# Nanobody substitutions against a helix-turn-helix protein

The target is a helix-turn-helix domain-containing protein from the FCB group.

Target sequence: MNHLEHPDSIDGIIKEVSAKNTHVLCREVMSITDTMDVLRAKWNVEILTAIICGQTRFKDILAVVKGISENVLSDRLRQLADDRLIDKQECYGYPPRVEYRLTEHGKQLYGIVYQMTEWGVEHRRIMLG

Starting nanobody, numbered sequentially along the chain: QVQLQESGGGLVQAGGSLRLSCAASRSISGILATNWYRQPPGMQRELVATIMLGDLINYADSVKGRFTISRDRARNTVYLQMNSLKPEDTGVYYCNARIYRLGSGTIDEYWGQGTQVTVSS

Backbone model:
Amino acid sequence: MNHLEHPDSIDGIIKEVSAKNTHVLCREVMSITDTMDVLRAKWNVEILTAIICGQTRFKDILAVVKGISENVLSDRLRQLADDRLIDKQECYGYPPRVEYRLTEHGKQLYGIVYQMTEWGVEHRRIMLG
Amino acid sequence: QVQLQESGGGLVQAGGSLRLSCAASRSISGILATNWYRQPPGMQRELVATIMLGDLINYADSVKGRFTISRDRARNTVYLQMNSLKPEDTGVYYCNARIYRLGSGTIDEYWGQGTQVTVSS
């Protein structure tokens, strides 16, 4: 679904009370699409899973997310930070290091992923049994 | 309140094996990861192995190929099989669970008391 900020087709449609309800419904559909864009992007879920599970260093995330290259992981981490789903923390210490952590926004999104995972595990059990 | 209890530590000669257990007091929903950390004498606590949601597993470089983490959901227990032990593996081993609280969206952490592993040369 596209990112329509101009609801000139569906949102502008008719049915006086329905037009108001149509605007709300279209906005909700666009919001689901925004969520799915994040979840559907290759490796985003795997990266977020690694971080929330405690893999806070670049090398550890790279080790867990199979098949991702260093360049792609670097780009994805930057994009996730730009989307305010993770923070990059530069830790003074001996030796100095960089850690990645989920933001509160990222933790809320991961609640959805967690529920999807639980459902998927049960679904697989049902399909195999 | 959930409690984690480690067991299986002890004294072992280099080249030997130990299996650590981390038992939860009850079934826990919302587990993101169960981790094994260790604290060598005079050093910081370090992550050794993790088993995550979806059965994703990661190991510290220093233990890869020698340690195996596994989970028995029926017993609410996570194991760390430690083979080919070295004196450098000596330390207190801690079990840690990270739990996602769906309602609040927060992550709680629970720690065990630790179990001593001593590897003599």
């Amino acid at each position: 679904m596209n990112h329509l900020e101009h609801p000139d087709s569906i949102d502008g449609i008719i049915k006086e009370v329905s037009a108001k309800n149509t605007h709300v419904l279209c906005r909700e559909v666009m919001s689901i699409t925004d969520t799915m864009d994040v979840l559907r992007a290759k490796w985003n879920v795997e990266i977020l899973t690694a971080i929330i599970c405690g893999q806070t260093r670049f090398k550890d995330i790279l080790a867990v997310v199979k098949g991702i290259s260093e360049n792609v992981l670097s780009d994805r981490l930057r994009q996730l930070a730009d989307d305010r789903l993770i923070d990059k923390q530069e830790c003074y210490g001996y030796p100095p290091r960089v850690e990645y952590r989920l933001t509160e926004h990222g933790k809320q999104l991961y609640g959805i992923v967690y529920q999807m995972t639980e459902w998927g595990v049960e679904h697989r059990r049902i399909m195999l049994g | 309140q959930v409690q984690l209890q480690e067991s299986g530590g002890g004294l072992v000669q280099a080249g030997g094996s130990l299996r650590l257990s981390c038992a939860a007091s009850r079934s826990i929903s919302g587990i993101l990861a169960t981790n094994w950390y260790r604290q060598p004498p005079g050093m910081q606590r370090e992550l050794v192995a993790t088993i995550m949601l979806g059965d994703l597993i990661n190991y510290a470089d220093s233990v890869k190929g020698r340690f195996t983490i596994s989970r028995d959901r029926a017993r609410n227990t996570v194991y760390l099989q430690m083979n080919s032990l070295k004196p450098e593996d000596t330390g207190v081993y801690y079990c840690n669970a990270r739990i996602y609280r769906l309602g609040s969206g927060t992550i709680d952490e629970y720690w065990g008391q630790g179990t001593q592993v001593t590897v003599s040369s």

All structures and affinities described here are computed predictions, with no binding measurements behind them.

## Round 1: Y100F

Y100, in the binder's CDR3, hydrogen-bonds to the backbone of target K107 and rests against G111. With phenylalanine in its place, predicted affinity is essentially unchanged, and tyrosine stays. F100 lacks the hydroxyl needed for the bond but lies against target I52, G111 and Y114, while binder L56 reaches target V64. Nonpolar contact may make up for the lost bond.

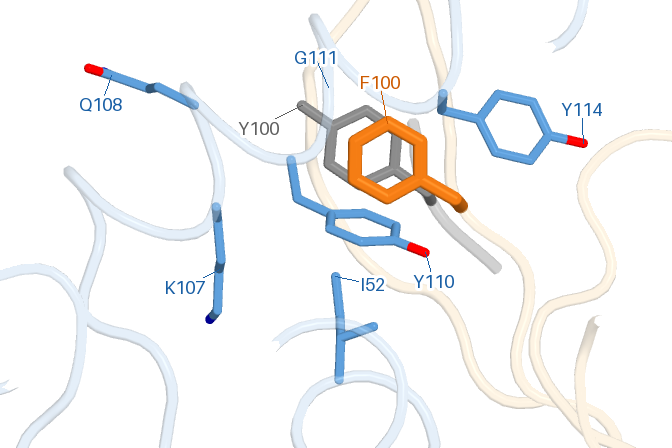
Y100F among target I52, K107, G111 and Y114, with the old side chain gray, the new one orange and target residues blue. Throughout, dashed lines are the polar contacts of just the one model drawn; the text goes by what most predictions agree on, which may be fewer bonds.

## Round 2: L102V

Binder L102, also in CDR3, leans on target Q115. Shortening it to valine leaves predicted affinity about level, so the substitution is not kept. V102 contacts target Y114 as well as Q115, suggesting that a smaller hydrophobic side chain serves equally well.

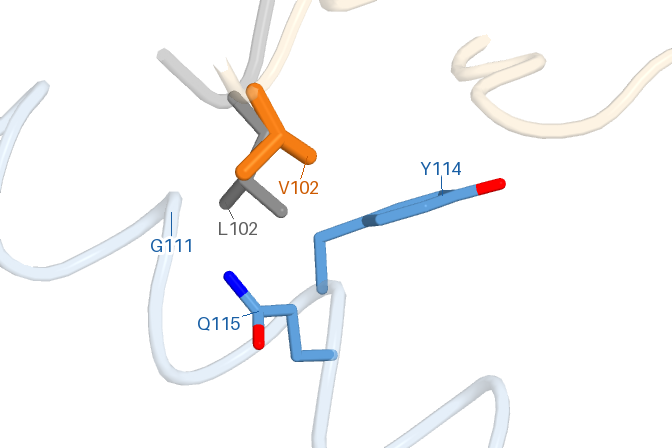
L102V beside target G111, Y114 and Q115.

## Round 3: Y100Q

Glutamine replaces the binder tyrosine that contacts target K107 and G111. Predicted affinity hardly moves, and the parent sequence stands. Q100 preserves the hydrogen bond to the K107 backbone and lies along target Y110 and Y114. Binder L32 and L56 also meet target C53 and T49, respectively. An aromatic ring appears dispensable here when a neutral side chain can supply the bond.

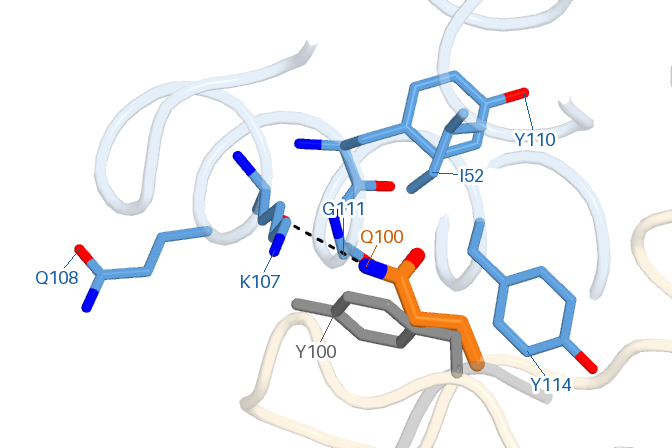
Y100Q with target K107, Y110, G111 and Y114.

## Round 4: M52S

M52, in the binder's CDR2, nestles against target C53, Q55 and V64. Serine gives a much lower predicted affinity and is rejected. The variant cannot be placed reliably on the target, so its contacts are unknown. A small polar residue probably cannot cover the surface that methionine spans.

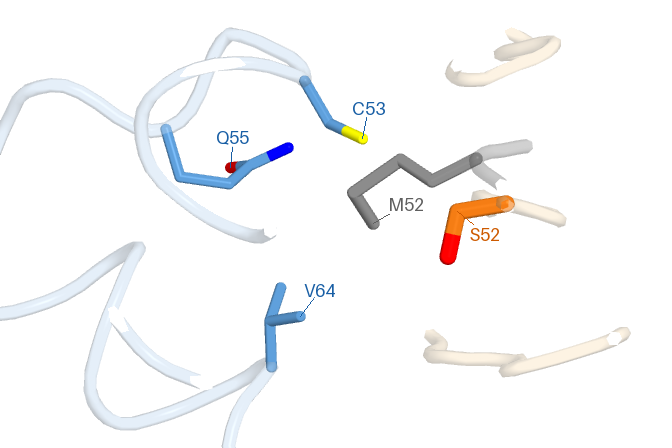
M52S near target C53, Q55 and V64.

## Round 5: Y100D

Binder Y100, which bonds to the backbone of target K107 and touches G111, becomes aspartate. Predicted affinity is lower, and tyrosine is retained. No dependable binding geometry emerges. Since phenylalanine and glutamine are tolerated, the likely difficulty is a short, charged side chain that is costly to bury and cannot donate a hydrogen bond.

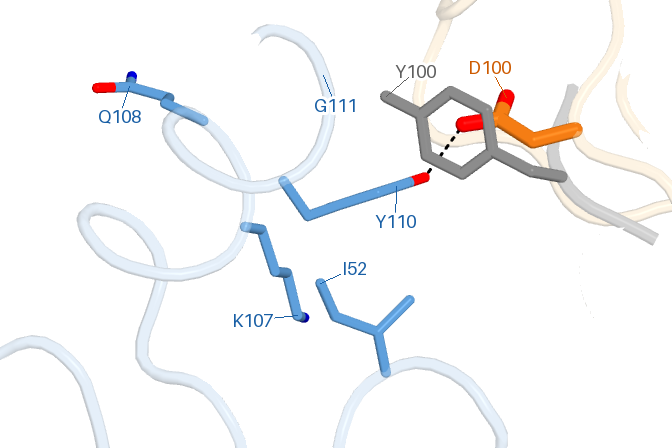
Y100D with target I52, K107, Y110 and G111.

## Round 6: M52F

Phenylalanine takes the place of binder M52 against target C53, Q55 and V64. The parent sequence is kept, as the variant's predicted affinity is far lower. Its placement is also uncertain. Hydrophobicity alone seems insufficient: a rigid ring may not follow a surface that flexible methionine can fit.

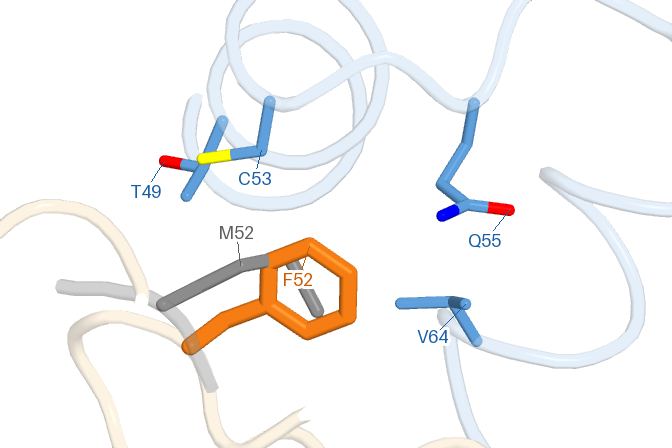
M52F near target T49, C53, Q55 and V64.

## Round 7: Y100D + L102I

These CDR3 substitutions alter binder Y100, next to target K107 and G111, and binder L102, next to target Q115. Together they lower predicted affinity, and neither is adopted. The model yields no trustworthy complex. Y100D behaves similarly alone and could explain the result; isoleucine offers no evident rescue.

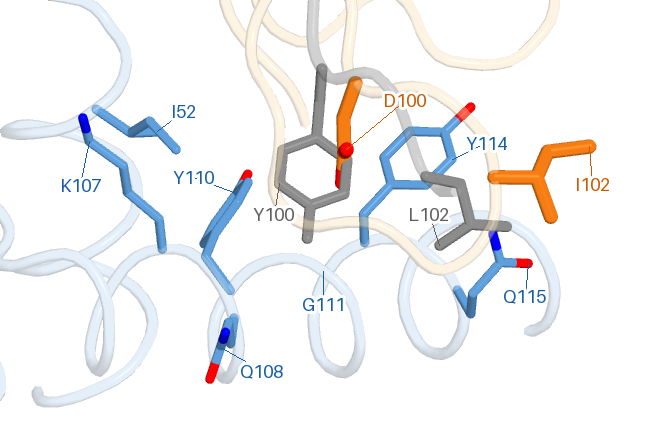
Y100D + L102I with target K107, G111, Y114 and Q115.

## Round 8: M52Y

The binder methionine touching target C53, Q55 and V64 is exchanged for tyrosine. Predicted affinity falls steeply, so M52 remains. Again the binding mode is unresolved. Taken with serine and phenylalanine, this suggests that the site needs a side chain both long and slender.

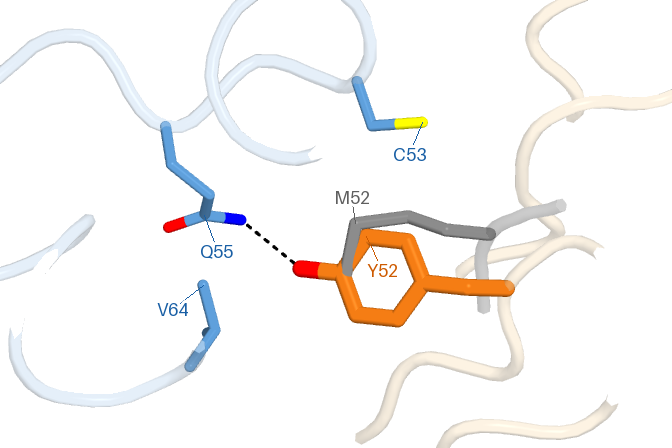
M52Y near target C53, Q55 and V64.

## Round 9: M52E + Y100P

Glutamate replaces binder M52, which contacts target C53, Q55 and V64, and proline replaces binder Y100, which contacts target K107 and G111. The pair has a far lower predicted affinity and is discarded. No convincing pose is found. Charge on a largely nonpolar patch and a constrained CDR3 backbone are both plausible causes, but their effects cannot be separated.

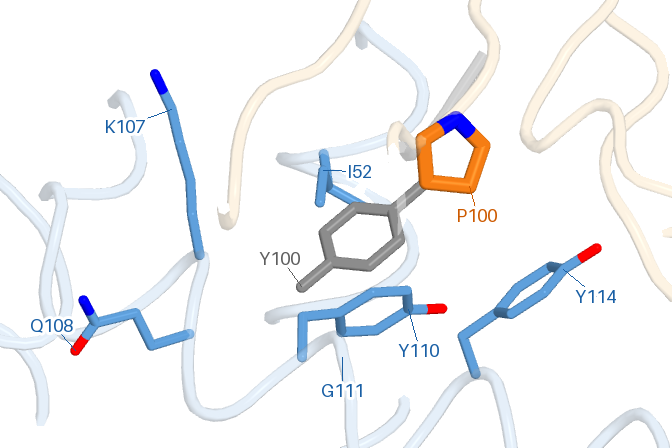
Y100P, with the variant laid onto the earlier design's pose, among target I52, K107, G111 and Y114.

## Round 10: G105L

G105, in the binder's CDR3, only grazes target K107. Predicted affinity is higher with leucine, and this variant becomes the parent sequence. L105 settles against target K107 and Q108, and binder L32 gains contact with target C53. Lysine and glutamine carry nonpolar carbons below their polar tips, and leucine probably covers these where glycine had no side chain to offer.

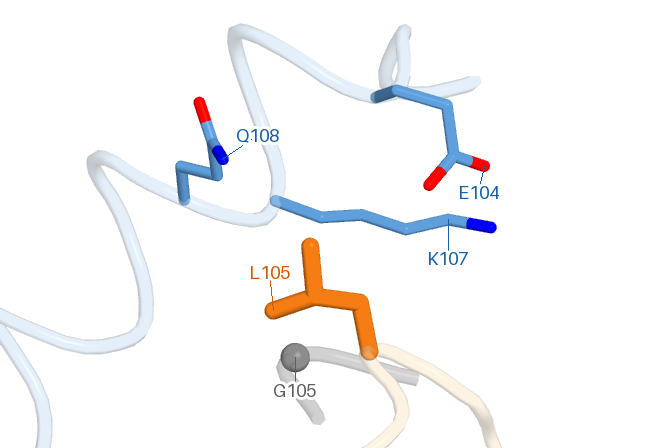
G105L beside target E104, K107 and Q108.

## Round 11: I57K + I99Y

Binder I57, in CDR2, brushes target V64, while binder I99, in CDR3, has no consistent target contact. Substituting lysine and tyrosine raises predicted affinity, and both enter the parent sequence.

K57 only skims target A63 and V64, and Y99 is similarly marginal at target Y114. Elsewhere, binder S29 gains target V121, L32 gains Y110, and L56 gains E46. Binder L53 leaves target Y110 and Y114, and binder R98 loses its hydrogen bond to the target I52 backbone. The benefit may come indirectly from loop adjustments, but the contacts do not clearly explain it, and neither substitution can be credited alone.

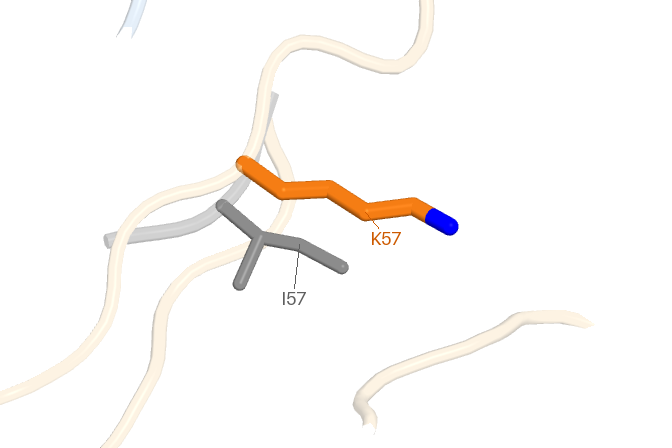
I57K, with no target residue close enough to be drawn.

## Round 12: G54L

Binder G54, in CDR2, makes no lasting contact with the target. Leucine here brings a higher predicted affinity and is carried forward. L54 reaches target V45 and E46, and neighboring binder L53 returns to target Y110 and Y114. The gain probably comes from covering the valine and the glutamate's carbon chain, perhaps helped by better seating of the loop.

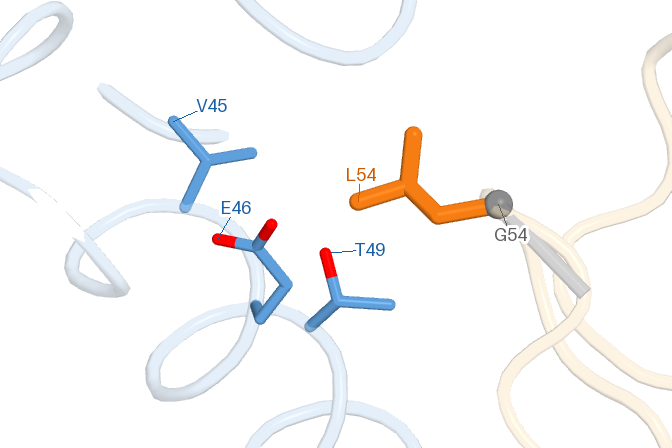
G54L with target V45, E46 and T49.

## Round 13: L56I

L56, in the binder's CDR2, sits against target E46, T49 and V64. Its isomer isoleucine lowers predicted affinity and is not retained. I56 touches the same residues, but binder N58 loses its hydrogen bond to target Q55. Branching closer to the backbone may disturb the loop's fit even though size and hydrophobicity are preserved.

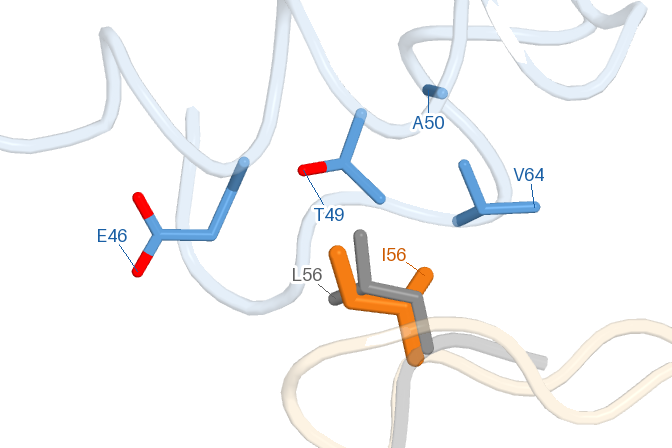
L56I among target E46, T49, A50 and V64.

## Round 14: L56Y

Tyrosine is placed at binder position 56, where leucine contacts target E46, T49 and V64. Predicted affinity is much lower, and leucine stays. Y56 keeps E46 and V64 but exchanges T49 for A50 and V65. Binder L53 and L54 move onto target T49 and lose Y114 and V45, respectively, while binder L32 loses target Y110. The larger ring seems to displace its neighbors; as with isoleucine, shape appears to matter.

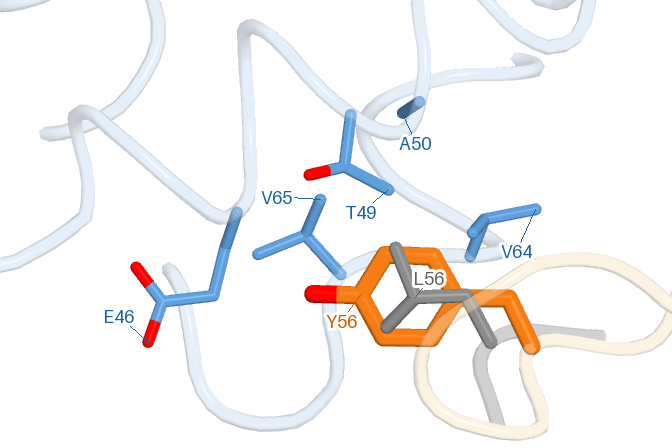
L56Y among target E46, T49, A50, V64 and V65.

## Round 15: G30E + L53F

In the binder, G30 of CDR1 hydrogen-bonds through its backbone to target Y114, and L53 of CDR2 lies against target Y110 and Y114. A large drop in predicted affinity follows the paired substitutions, leaving the parent sequence in place.

The nanobody shifts on the target. E30 merely brushes Y114 without the hydrogen bond, and F53 contacts target C53 and Y114. Binder L54 loses target V45 and E46, and binder L32 trades target C53 for Y114. New hydrogen bonds, from binder N35 to the target C53 backbone and binder T50 to target Q55, apparently do not compensate. Added bulk at either position could cause the shift.

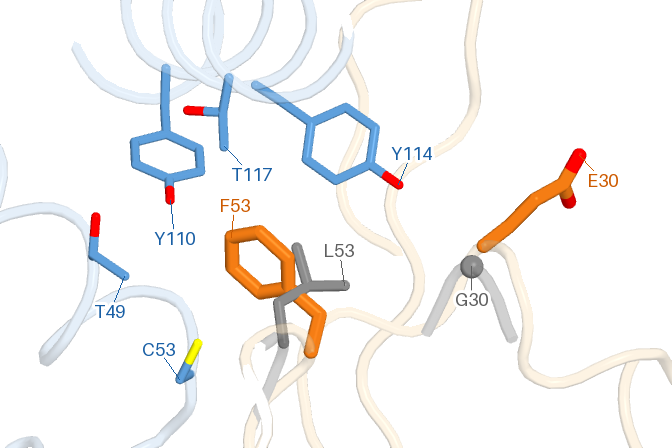
G30E + L53F, with the old binder laid onto the new pose, near target T49, C53, Y110 and Y114.

## Round 16: S29P + Y99R

Binder S29, in CDR1, contacts target V121, and binder Y99 lightly touches target Y114. With proline and arginine, predicted affinity is lower, so both are dropped. P29 leaves V121 and only grazes Y114, while R99 finds no stable partner. Binder L32 loses target C53, and binder Y100 loses a contact it makes with target Y114 in the parent sequence. Either substitution might unsettle the loops.

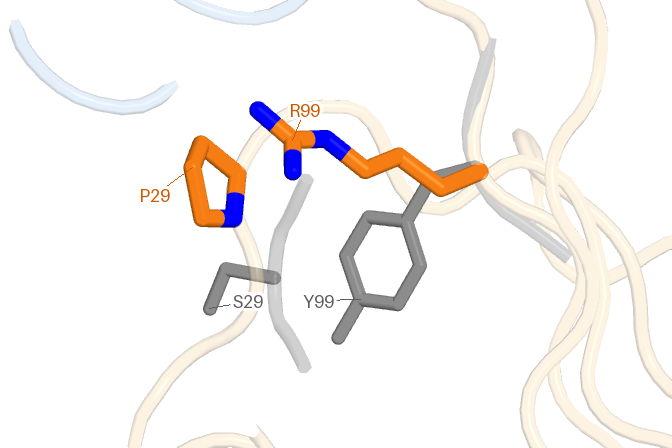
S29P + Y99R, with the old binder laid onto the new pose and no target residue close enough to be drawn.

## Round 17: L54Q

Glutamine replaces binder L54, which covers target V45 and E46. Predicted affinity declines, and leucine is kept. Q54 has no persistent target contact. Binder L32 loses target Y110, binder M52 loses target Q55, and binder R98 gives up the hydrogen bond to the target C53 backbone seen in the parent sequence. Since neither glycine nor glutamine engages this patch, leucine's nonpolar surface is probably what matters.

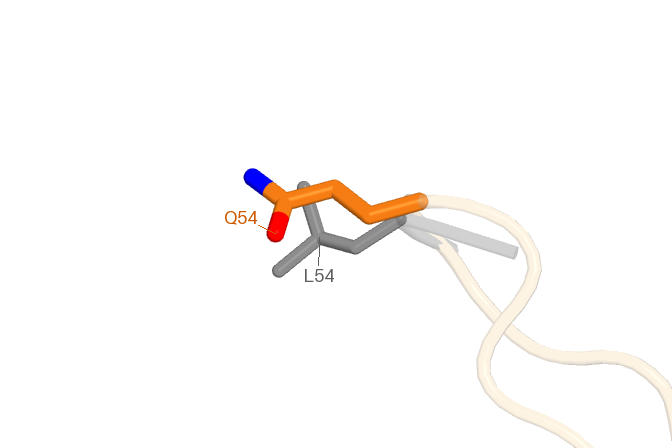
L54Q, with the old binder laid onto the new pose and no target residue close enough to be drawn.

## Round 18: I31T

Binder I31, in CDR1, makes only glancing contact with target Y114. Threonine leaves predicted affinity much the same and is not adopted. T31 is equally peripheral, which probably explains why the added polarity matters little.

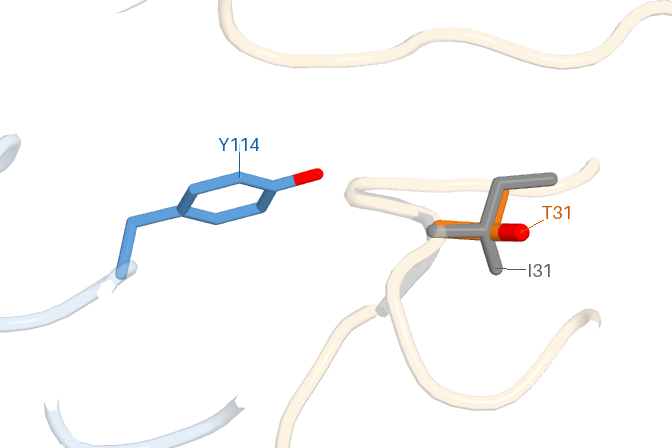
I31T beside target Y114.

## The final design and the target's preferences

The best design carries G54L + I57K + I99Y + G105L. Its predicted affinity is far higher than that of the starting nanobody, and its interface is modelled with confidence.

Final sequence: QVQLQESGGGLVQAGGSLRLSCAASRSISGILATNWYRQPPGMQRELVATIMLLDLKNYADSVKGRFTISRDRARNTVYLQMNSLKPEDTGVYYCNARYYRLGSLTIDEYWGQGTQVTVSS

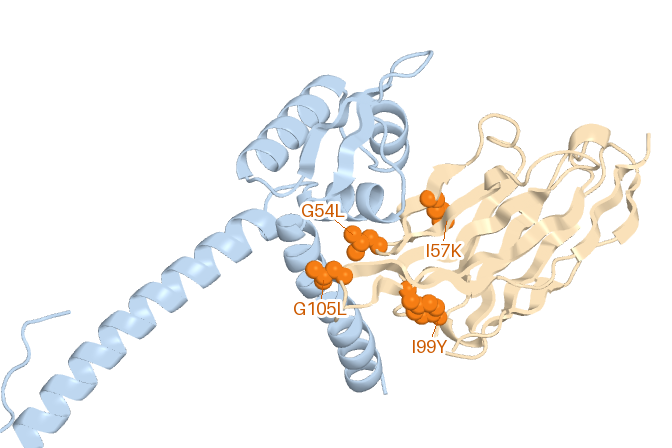
The final complex, with the target pale blue, the binder pale orange and side chains that differ from the start as orange spheres.

The predictions favor closely fitted, mostly aliphatic side chains over a largely helical target surface. In CDR2, they favor methionine at binder position 52 against target C53, Q55 and V64, leucine at 54 against V45 and E46, and leucine at 56 against E46, T49 and V64. In CDR3, leucine at 105 suits target K107 and Q108. Binder position 100, amid target I52, Y110, G111 and Y114, accepts tyrosine, phenylalanine or glutamine, and 102 accepts leucine or valine beside target Y114 and Q115. K57 and Y99 are supported only as a pair.

Other contacts appear worth preserving, although none is tested in isolation. Binder L32 and A33 cover target C53, binder L53 meets target Y110 and Y114, and binder S29 meets target V121. Hydrogen bonds join the binder G30 backbone to target Y114, binder N58 to target Q55, and binder R98 to the target C53 backbone.

The predictions disfavor serine or aromatic rings at binder position 52, glycine or glutamine at 54, isoleucine or tyrosine at 56, and aspartate at 100, along with the pairs M52E + Y100P, G30E + L53F and S29P + Y99R. They favor adding nonpolar contact where a glycine leaves room, while preserving the shapes of the CDR2 side chains that already fit.